The target is a DUF6950 domain-containing protein from Sphingomonadaceae, or possibly one domain of it. Its site consists mainly of a helix end and the following loop, and the binder is a nanobody (VHH). All structures and binding outcomes described here are computed rather than measured.

Target sequence: MDLAARRDATRRTVERFAGHPFVWGRYDCGKMVIAHLRLMGRRPVLGPGGSWKTMAGAHRFARRHGGSGSACLDGWMPGSRIIPAQAIIGDIVEMPGEEPFGAFGVCVGNGRVLAYHEDAEGAAIIQPAQYLGAWRV

Starting nanobody: QLQLVESGGGLVQAGGSLRLSCTASGSPFKMGWFRQGPGKEREFVASIIVSDGDTYYVDSVKGRFTISRDNAKNTLYLQMNSLKSEDTAVYYCAAYTLSDGRVSRHWGKGTRVTVSS

Backbone model:
Amino acid sequence: MDLAARRDATRRTVERFAGHPFVWGRYDCGKMVIAHLRLMGRRPVLGPGGSWKTMAGAHRFARRHGGSGSACLDGWMPGSRIIPAQAIIGDIVEMPGEEPFGAFGVCVGNGRVLAYHEDAEGAAIIQPAQYLGAWRV
Amino acid sequence: QLQLVESGGGLVQAGGSLRLSCTASGSPFKMGWFRQGPGKEREFVASIIVSDGDTYYVDSVKGRFTISRDNAKNTLYLQMNSLKSEDTAVYYCAAYTLSDGRVSRHWGKGTRVTVSS
Repeated sequence: MDLAARRDATRRTVERFAGHPFVWGRYDCGKMVIAHLRLMGRRPVLGPGGSWKTMAGAHRFARRHGGSGSACLDGWMPGSRIIPAQAIIGDIVEMPGEEPFGAFGVCVGNGRVLAYHEDAEGAAIIQPAQYLGAWRV
Repeated sequence: QLQLVESGGGLVQAGGSLRLSCTASGSPFKMGWFRQGPGKEREFVASIIVSDGDTYYVDSVKGRFTISRDNAKNTLYLQMNSLKSEDTAVYYCAAYTLSDGRVSRHWGKGTRVTVSS
């Protein structure tokens, strides 16, 4: 996928999720990542139980896919780990966050990330202070 | 400078219909409706993405409310059918802009909807 296509997919992710109030099963961190992967041309496998509509469902989903958000990403994109400093627009980064998923965001360029943050209503564009991992999408 | 002007509110009997309108200045990428009932916090109702027309509704209004937009007039609509007393609220138009890597949400002044039983 060329840079123009990466920018377009990322713009669509921002338009869909930025500022929309949090809703488990539709507008949450996991659903943002899944939607973005699909816009980038990936096909994350959800398994026989599908995805989730509640926080409890999200916990069950994570347990089916290795117990964490990073395990989900490793399963959906084997061999895609990169050093966070190498992340470009459209890539996924992990930041410190609460179980079971942790905190994940979509790189929007120039060190900025679209992510859920408790102090903001919905997903917001932030500049993270710390990264735990990254995936080339 | 983004300005939002709502209209179409009023008093209606339960089971009735109203259509709200909101005219926006500027070029938002997403628009929506929120509402605030008596003694309650402002809550999300529906949204529409300008570029592709994708919509989302809170569960309590699905099947009864329809959000739409006239791109030529930069006007947002909310068609409210099968109104219930719990739909009584001030309805606010919202518009979302992106500038300098920052998403901002802008509010209208609101239009009152009262559903009498």

Numbering is sequential along each chain, not by an antibody scheme. Initially, binder Lys30 hydrogen-bonds to the backbone of target Glu15, Arg16 and Ala18, while binder aromatic residues cover the loop around target Gly19, His20 and Pro21. Binder Asp54 and Arg105 form salt bridges with target Arg16 and Glu121, respectively. Each variant is made from and compared with the reference, the best design so far.

## Variant 1: D52W

With D52W, predicted binding weakens sharply. Binder Asp52 only grazes target Arg12 and Arg16, and the tryptophan variant cannot be placed reliably. Losing a negative charge near these arginines, or adding bulk, may be responsible. The starting design remains the reference.

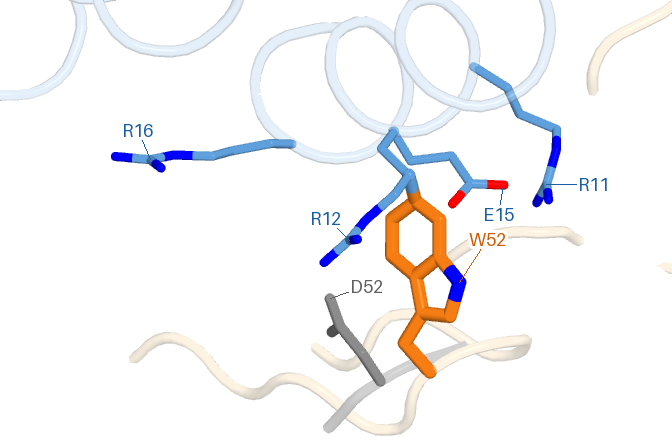
D52W is shown with target Arg11, Arg12, Glu15 and Arg16, with the old side chain gray, the new one orange and target residues blue. Each close-up shows one of several predicted models, with close polar atoms joined by dashes; only those that persist from model to model count as bonds in the text.

## Variant 2: I49K

According to the prediction, the I49K variant binds worse than the reference. Binder Ile49 rests against target Arg16, whereas lysine only skims Glu15 and Arg16, and binder Ser51 loses its hydrogen bond to target Glu15. A hydrophobic side chain probably suits the arginine's aliphatic stem better than another positive charge does. Ile49 stays.

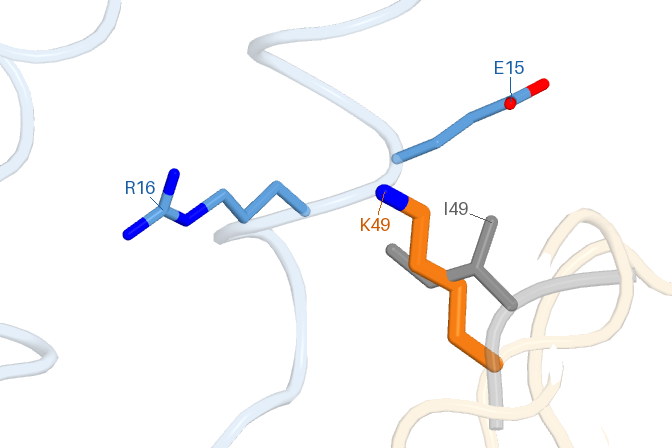
I49K is shown with target Glu15 and Arg16.

## Variant 3: S104Y

Given S104Y, modelled binding drops steeply. Binder Ser104 has no persistent target contact, and the variant yields no dependable complex, so contacts do not explain the loss. The substitution is discarded.

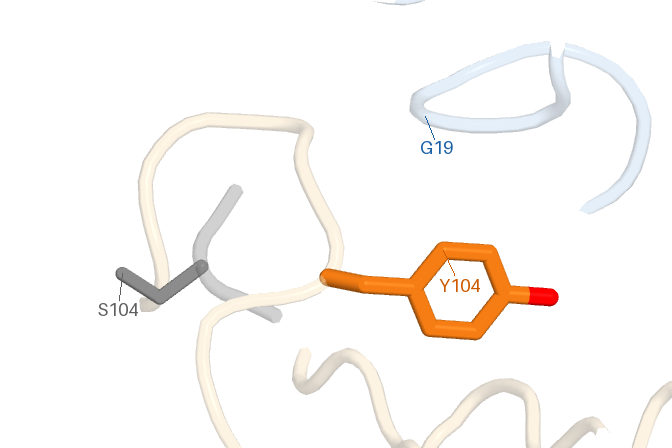
S104Y is overlaid on the reference pose near target Gly19.

## Variant 4: L98F

With L98F, the nanobody is predicted to rank alongside the reference. Binder Leu98 hardly reaches target Ile125, while phenylalanine lies against Arg11, Val14 and Ile125. Binder Lys30 and Ser51, however, lose their hydrogen bonds to target Glu15, possibly offsetting the added packing. The reference is unchanged.

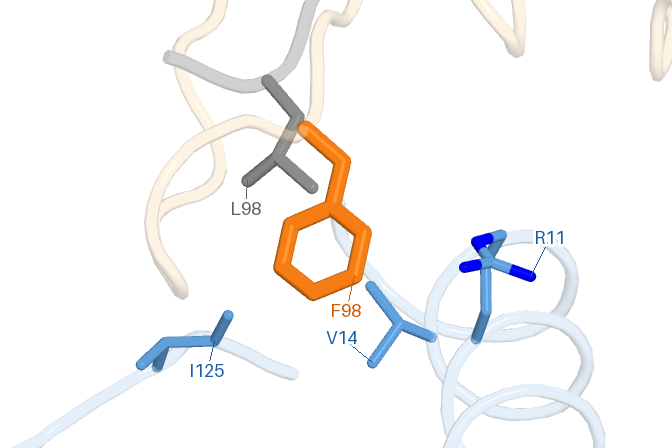
L98F is shown with target Arg11, Val14 and Ile125.

## Variant 5: L98Y

Computationally, the nanobody carrying L98Y binds more favorably than the reference. Like phenylalanine, tyrosine extends leucine's marginal contact across target Arg11, Val14 and Ile125. Hydrogen bonds also rearrange: binder Asp54 gains one to target Tyr27, and binder Lys30 trades the backbone of target Glu15 and Arg16 for that of Gly19.

Since phenylalanine brings no gain, the ring alone seems insufficient. The hydroxyl may suit the patch's polar edge, although it shows no hydrogen bond to the target. L98Y is carried forward.

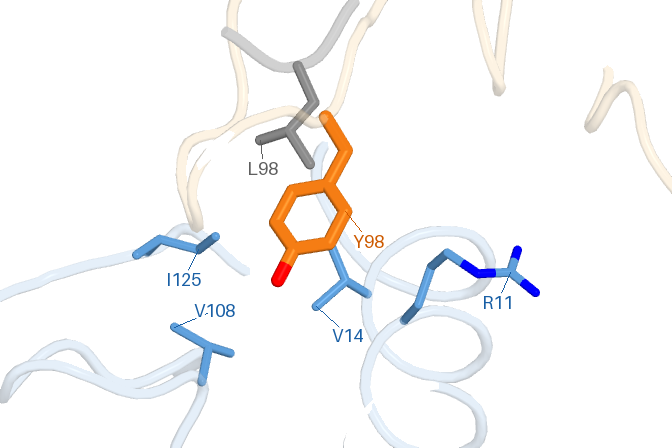
L98Y is shown with target Arg11, Val14, Val108 and Ile125.

## Variant 6: I49L

The predicted consequence of I49L is strengthened binding. Both isomers sit against target Arg16, and hydrogen bonds from binder Lys30 to target Gly19 and binder Thr55 to target Arg26 disappear. The contacts leave the gain unexplained, though leucine's branching may fit better. I49L joins L98Y in the reference.

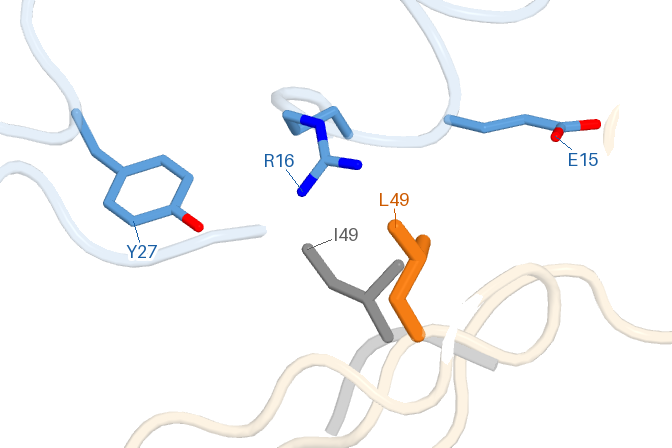
I49L is shown with target Glu15, Arg16 and Tyr27.

## Variant 7: V103N

With V103N, computed binding weakens greatly. Binder Val103 touches both Ala18 and Ile125 of the target, but asparagine retains only Ile125. A polar amide is probably costly to bury against this nonpolar surface. Val103 is retained.

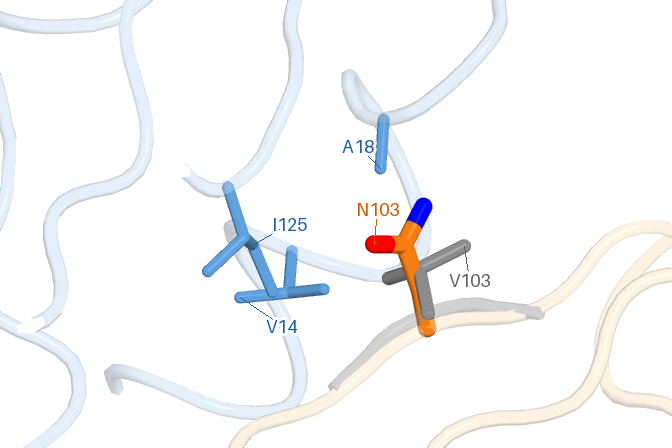
V103N is shown with target Val14, Ala18 and Ile125.

## Variant 8: V103R

The V103R variant is predicted to bind far worse than the reference. Valine's fit against target Ala18 and Ile125 gives way to a complex too uncertain to interpret. Together with asparagine, this suggests a need for a compact hydrophobic residue. The substitution is dropped.

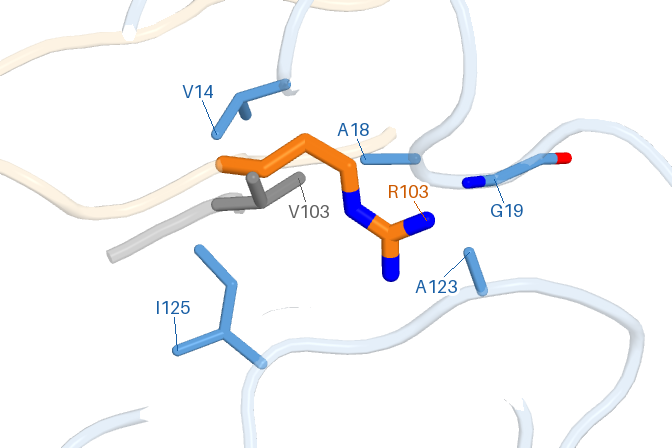
V103R is shown with target Val14, Ala18, Gly19, Ala123 and Ile125.

## Variant 9: K30R

Given K30R, expected binding rises. In the reference, binder Lys30 hydrogen-bonds to the backbone of target Arg16 and Ala18. Arginine keeps these bonds, adds the Glu15 backbone and lies against Gly19 and His20. Its flat guanidinium group plausibly serves the carbonyls at the helix end while offering the loop a broader surface. K30R enters the reference.

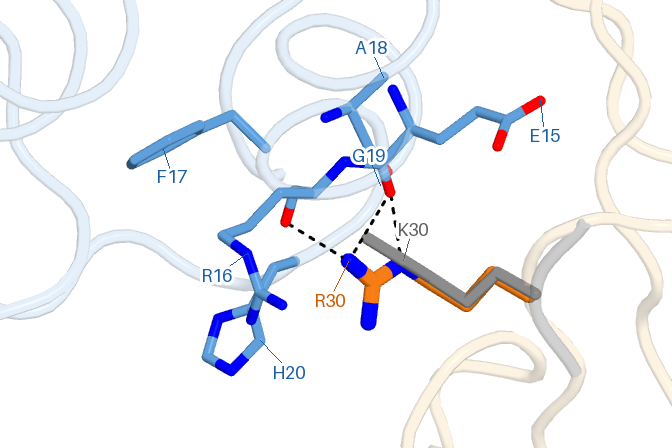
K30R is shown with target residues Glu15 through His20.

## Variant 10: G101T

With G101T, the nanobody is expected to rank level with the reference. Binder Gly101 hydrogen-bonds through its backbone to target Arg112. Threonine also bonds to Arg112 and meets target Val108 and Gly109, but binder Asp100 loses its backbone bond to Arg112, perhaps cancelling any benefit. Gly101 stays.

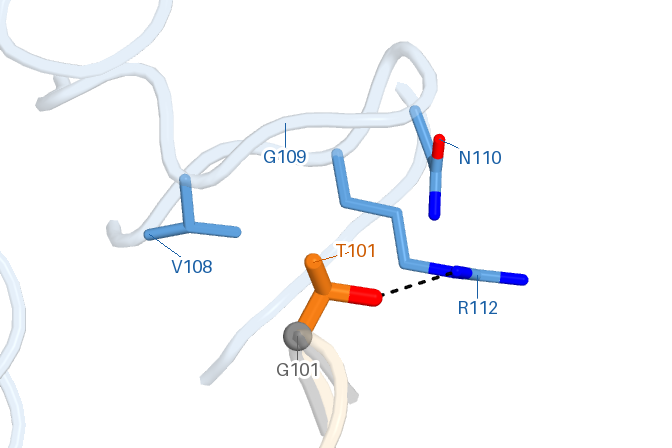
G101T is shown with target Val108, Gly109, Asn110 and Arg112.

## Variant 11: G101L

Computationally, the nanobody carrying G101L binds comparably to the reference. Leucine preserves glycine's backbone bond and adds contact with target Gly109, Asn110 and Arg112, but the bond from binder Asp100 is again lost. Extra bulk here appears tolerated but unrewarded, and it is not adopted.

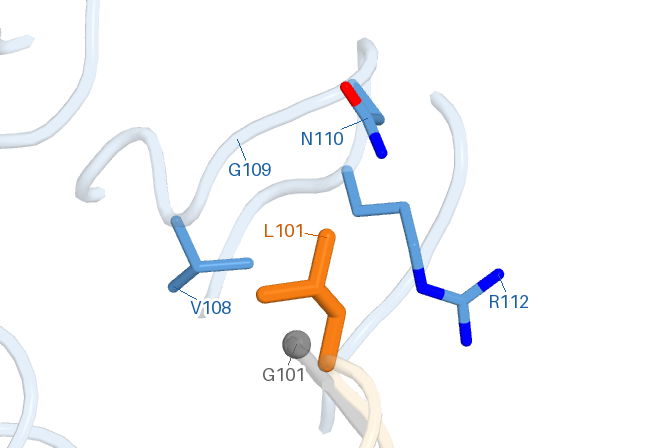
G101L is shown with target Val108, Gly109, Asn110 and Arg112.

## Variant 12: D100N

The modelled consequence of D100N is preserved binding. Either residue bonds to target Arg112 through the binder's backbone, suggesting that the side chain's charge contributes little. The reference keeps Asp100.

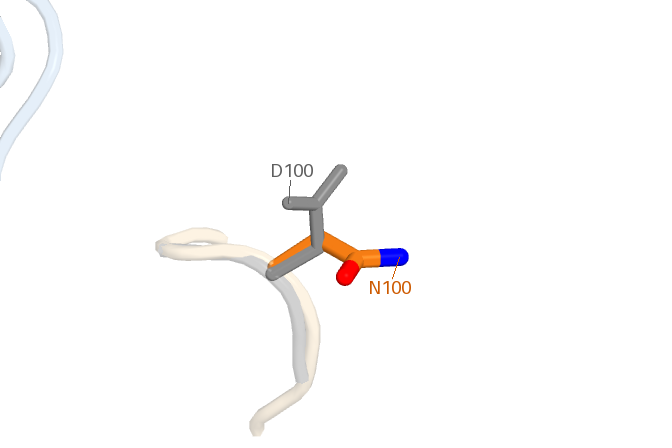
D100N is shown with no target residue close enough to draw.

## Variant 13: R30Y

With R30Y, predicted binding holds steady. Tyrosine gives up arginine's hydrogen bonds to the target backbone but still covers Gly19 and His20, while binder Leu49 gains contact with target Tyr27. Arginine's advantage over lysine may therefore owe much to loop packing. Arg30 remains.

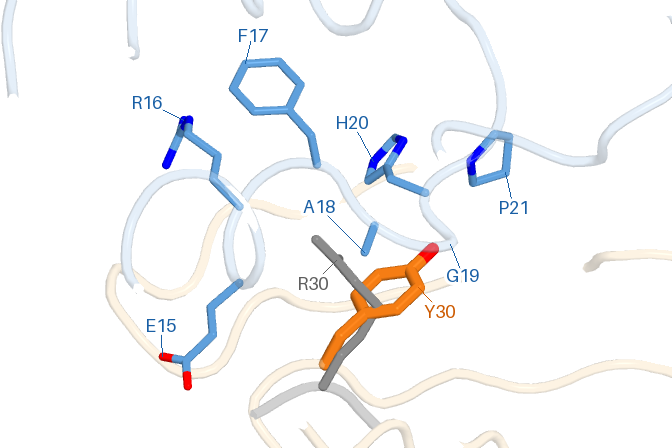
R30Y is shown with target residues Glu15 through Pro21.

## Variant 14: R105K

According to the prediction, the R105K variant binds about as well as the reference. Binder Arg105 forms a salt bridge with target Glu121, whereas lysine makes no lasting contact. The bridge seems dispensable, perhaps because water competes for the charges. The reference is unchanged.

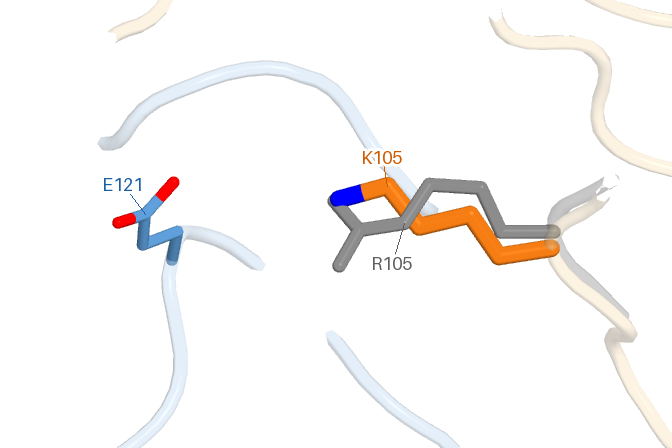
R105K is shown with target Glu121.

## Variant 15: F29Y

Given F29Y, computed binding stays roughly level. Both rings rest on target Glu15 and Ala18. Tyrosine adds a hydrogen bond to the Ala18 backbone, but binder Arg30 loses its bonds to Glu15 and Ala18, an apparently even exchange. Phe29 is kept.

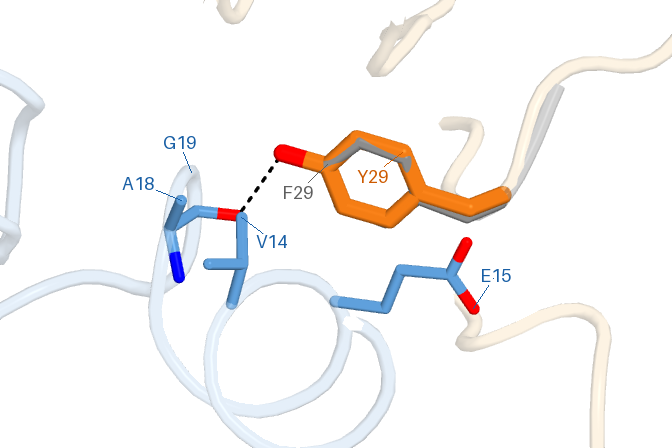
F29Y is shown with target Val14, Glu15, Ala18 and Gly19.

## Resulting design and target preferences

The best design combines K30R, I49L and L98Y. It is predicted to bind far better than the starting nanobody, with a confidently modelled interface.

Final sequence: QLQLVESGGGLVQAGGSLRLSCTASGSPFRMGWFRQGPGKEREFVASILVSDGDTYYVDSVKGRFTISRDNAKNTLYLQMNSLKSEDTAVYYCAAYTYSDGRVSRHWGKGTRVTVSS

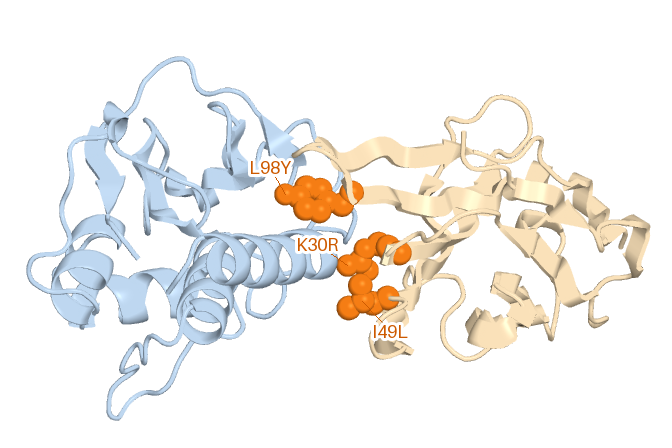
The final complex is shown with the target pale blue, the binder pale orange and the substituted side chains as orange spheres.

The predictions favor close packing around the target's helix end and adjoining loop. On the binder, this means tyrosine at 98 against target Arg11, Val14 and Ile125, leucine at 49 against target Arg16, and a compact hydrophobic valine at 103 against target Ala18 and Ile125. Binder position 30 favors a broad, flat group over target Gly19 and His20, with arginine and tyrosine about equal.

The substitutions tried at binder positions 29, 100, 101 and 105 change predicted binding little, even when contacts are gained or lost. The predictions disfavor lysine at 49 and, more strongly, asparagine or arginine at 103. They also strongly disfavor tyrosine in place of binder Ser104 and tryptophan in place of binder Asp52, which forms a salt bridge with target Arg16 in the final model.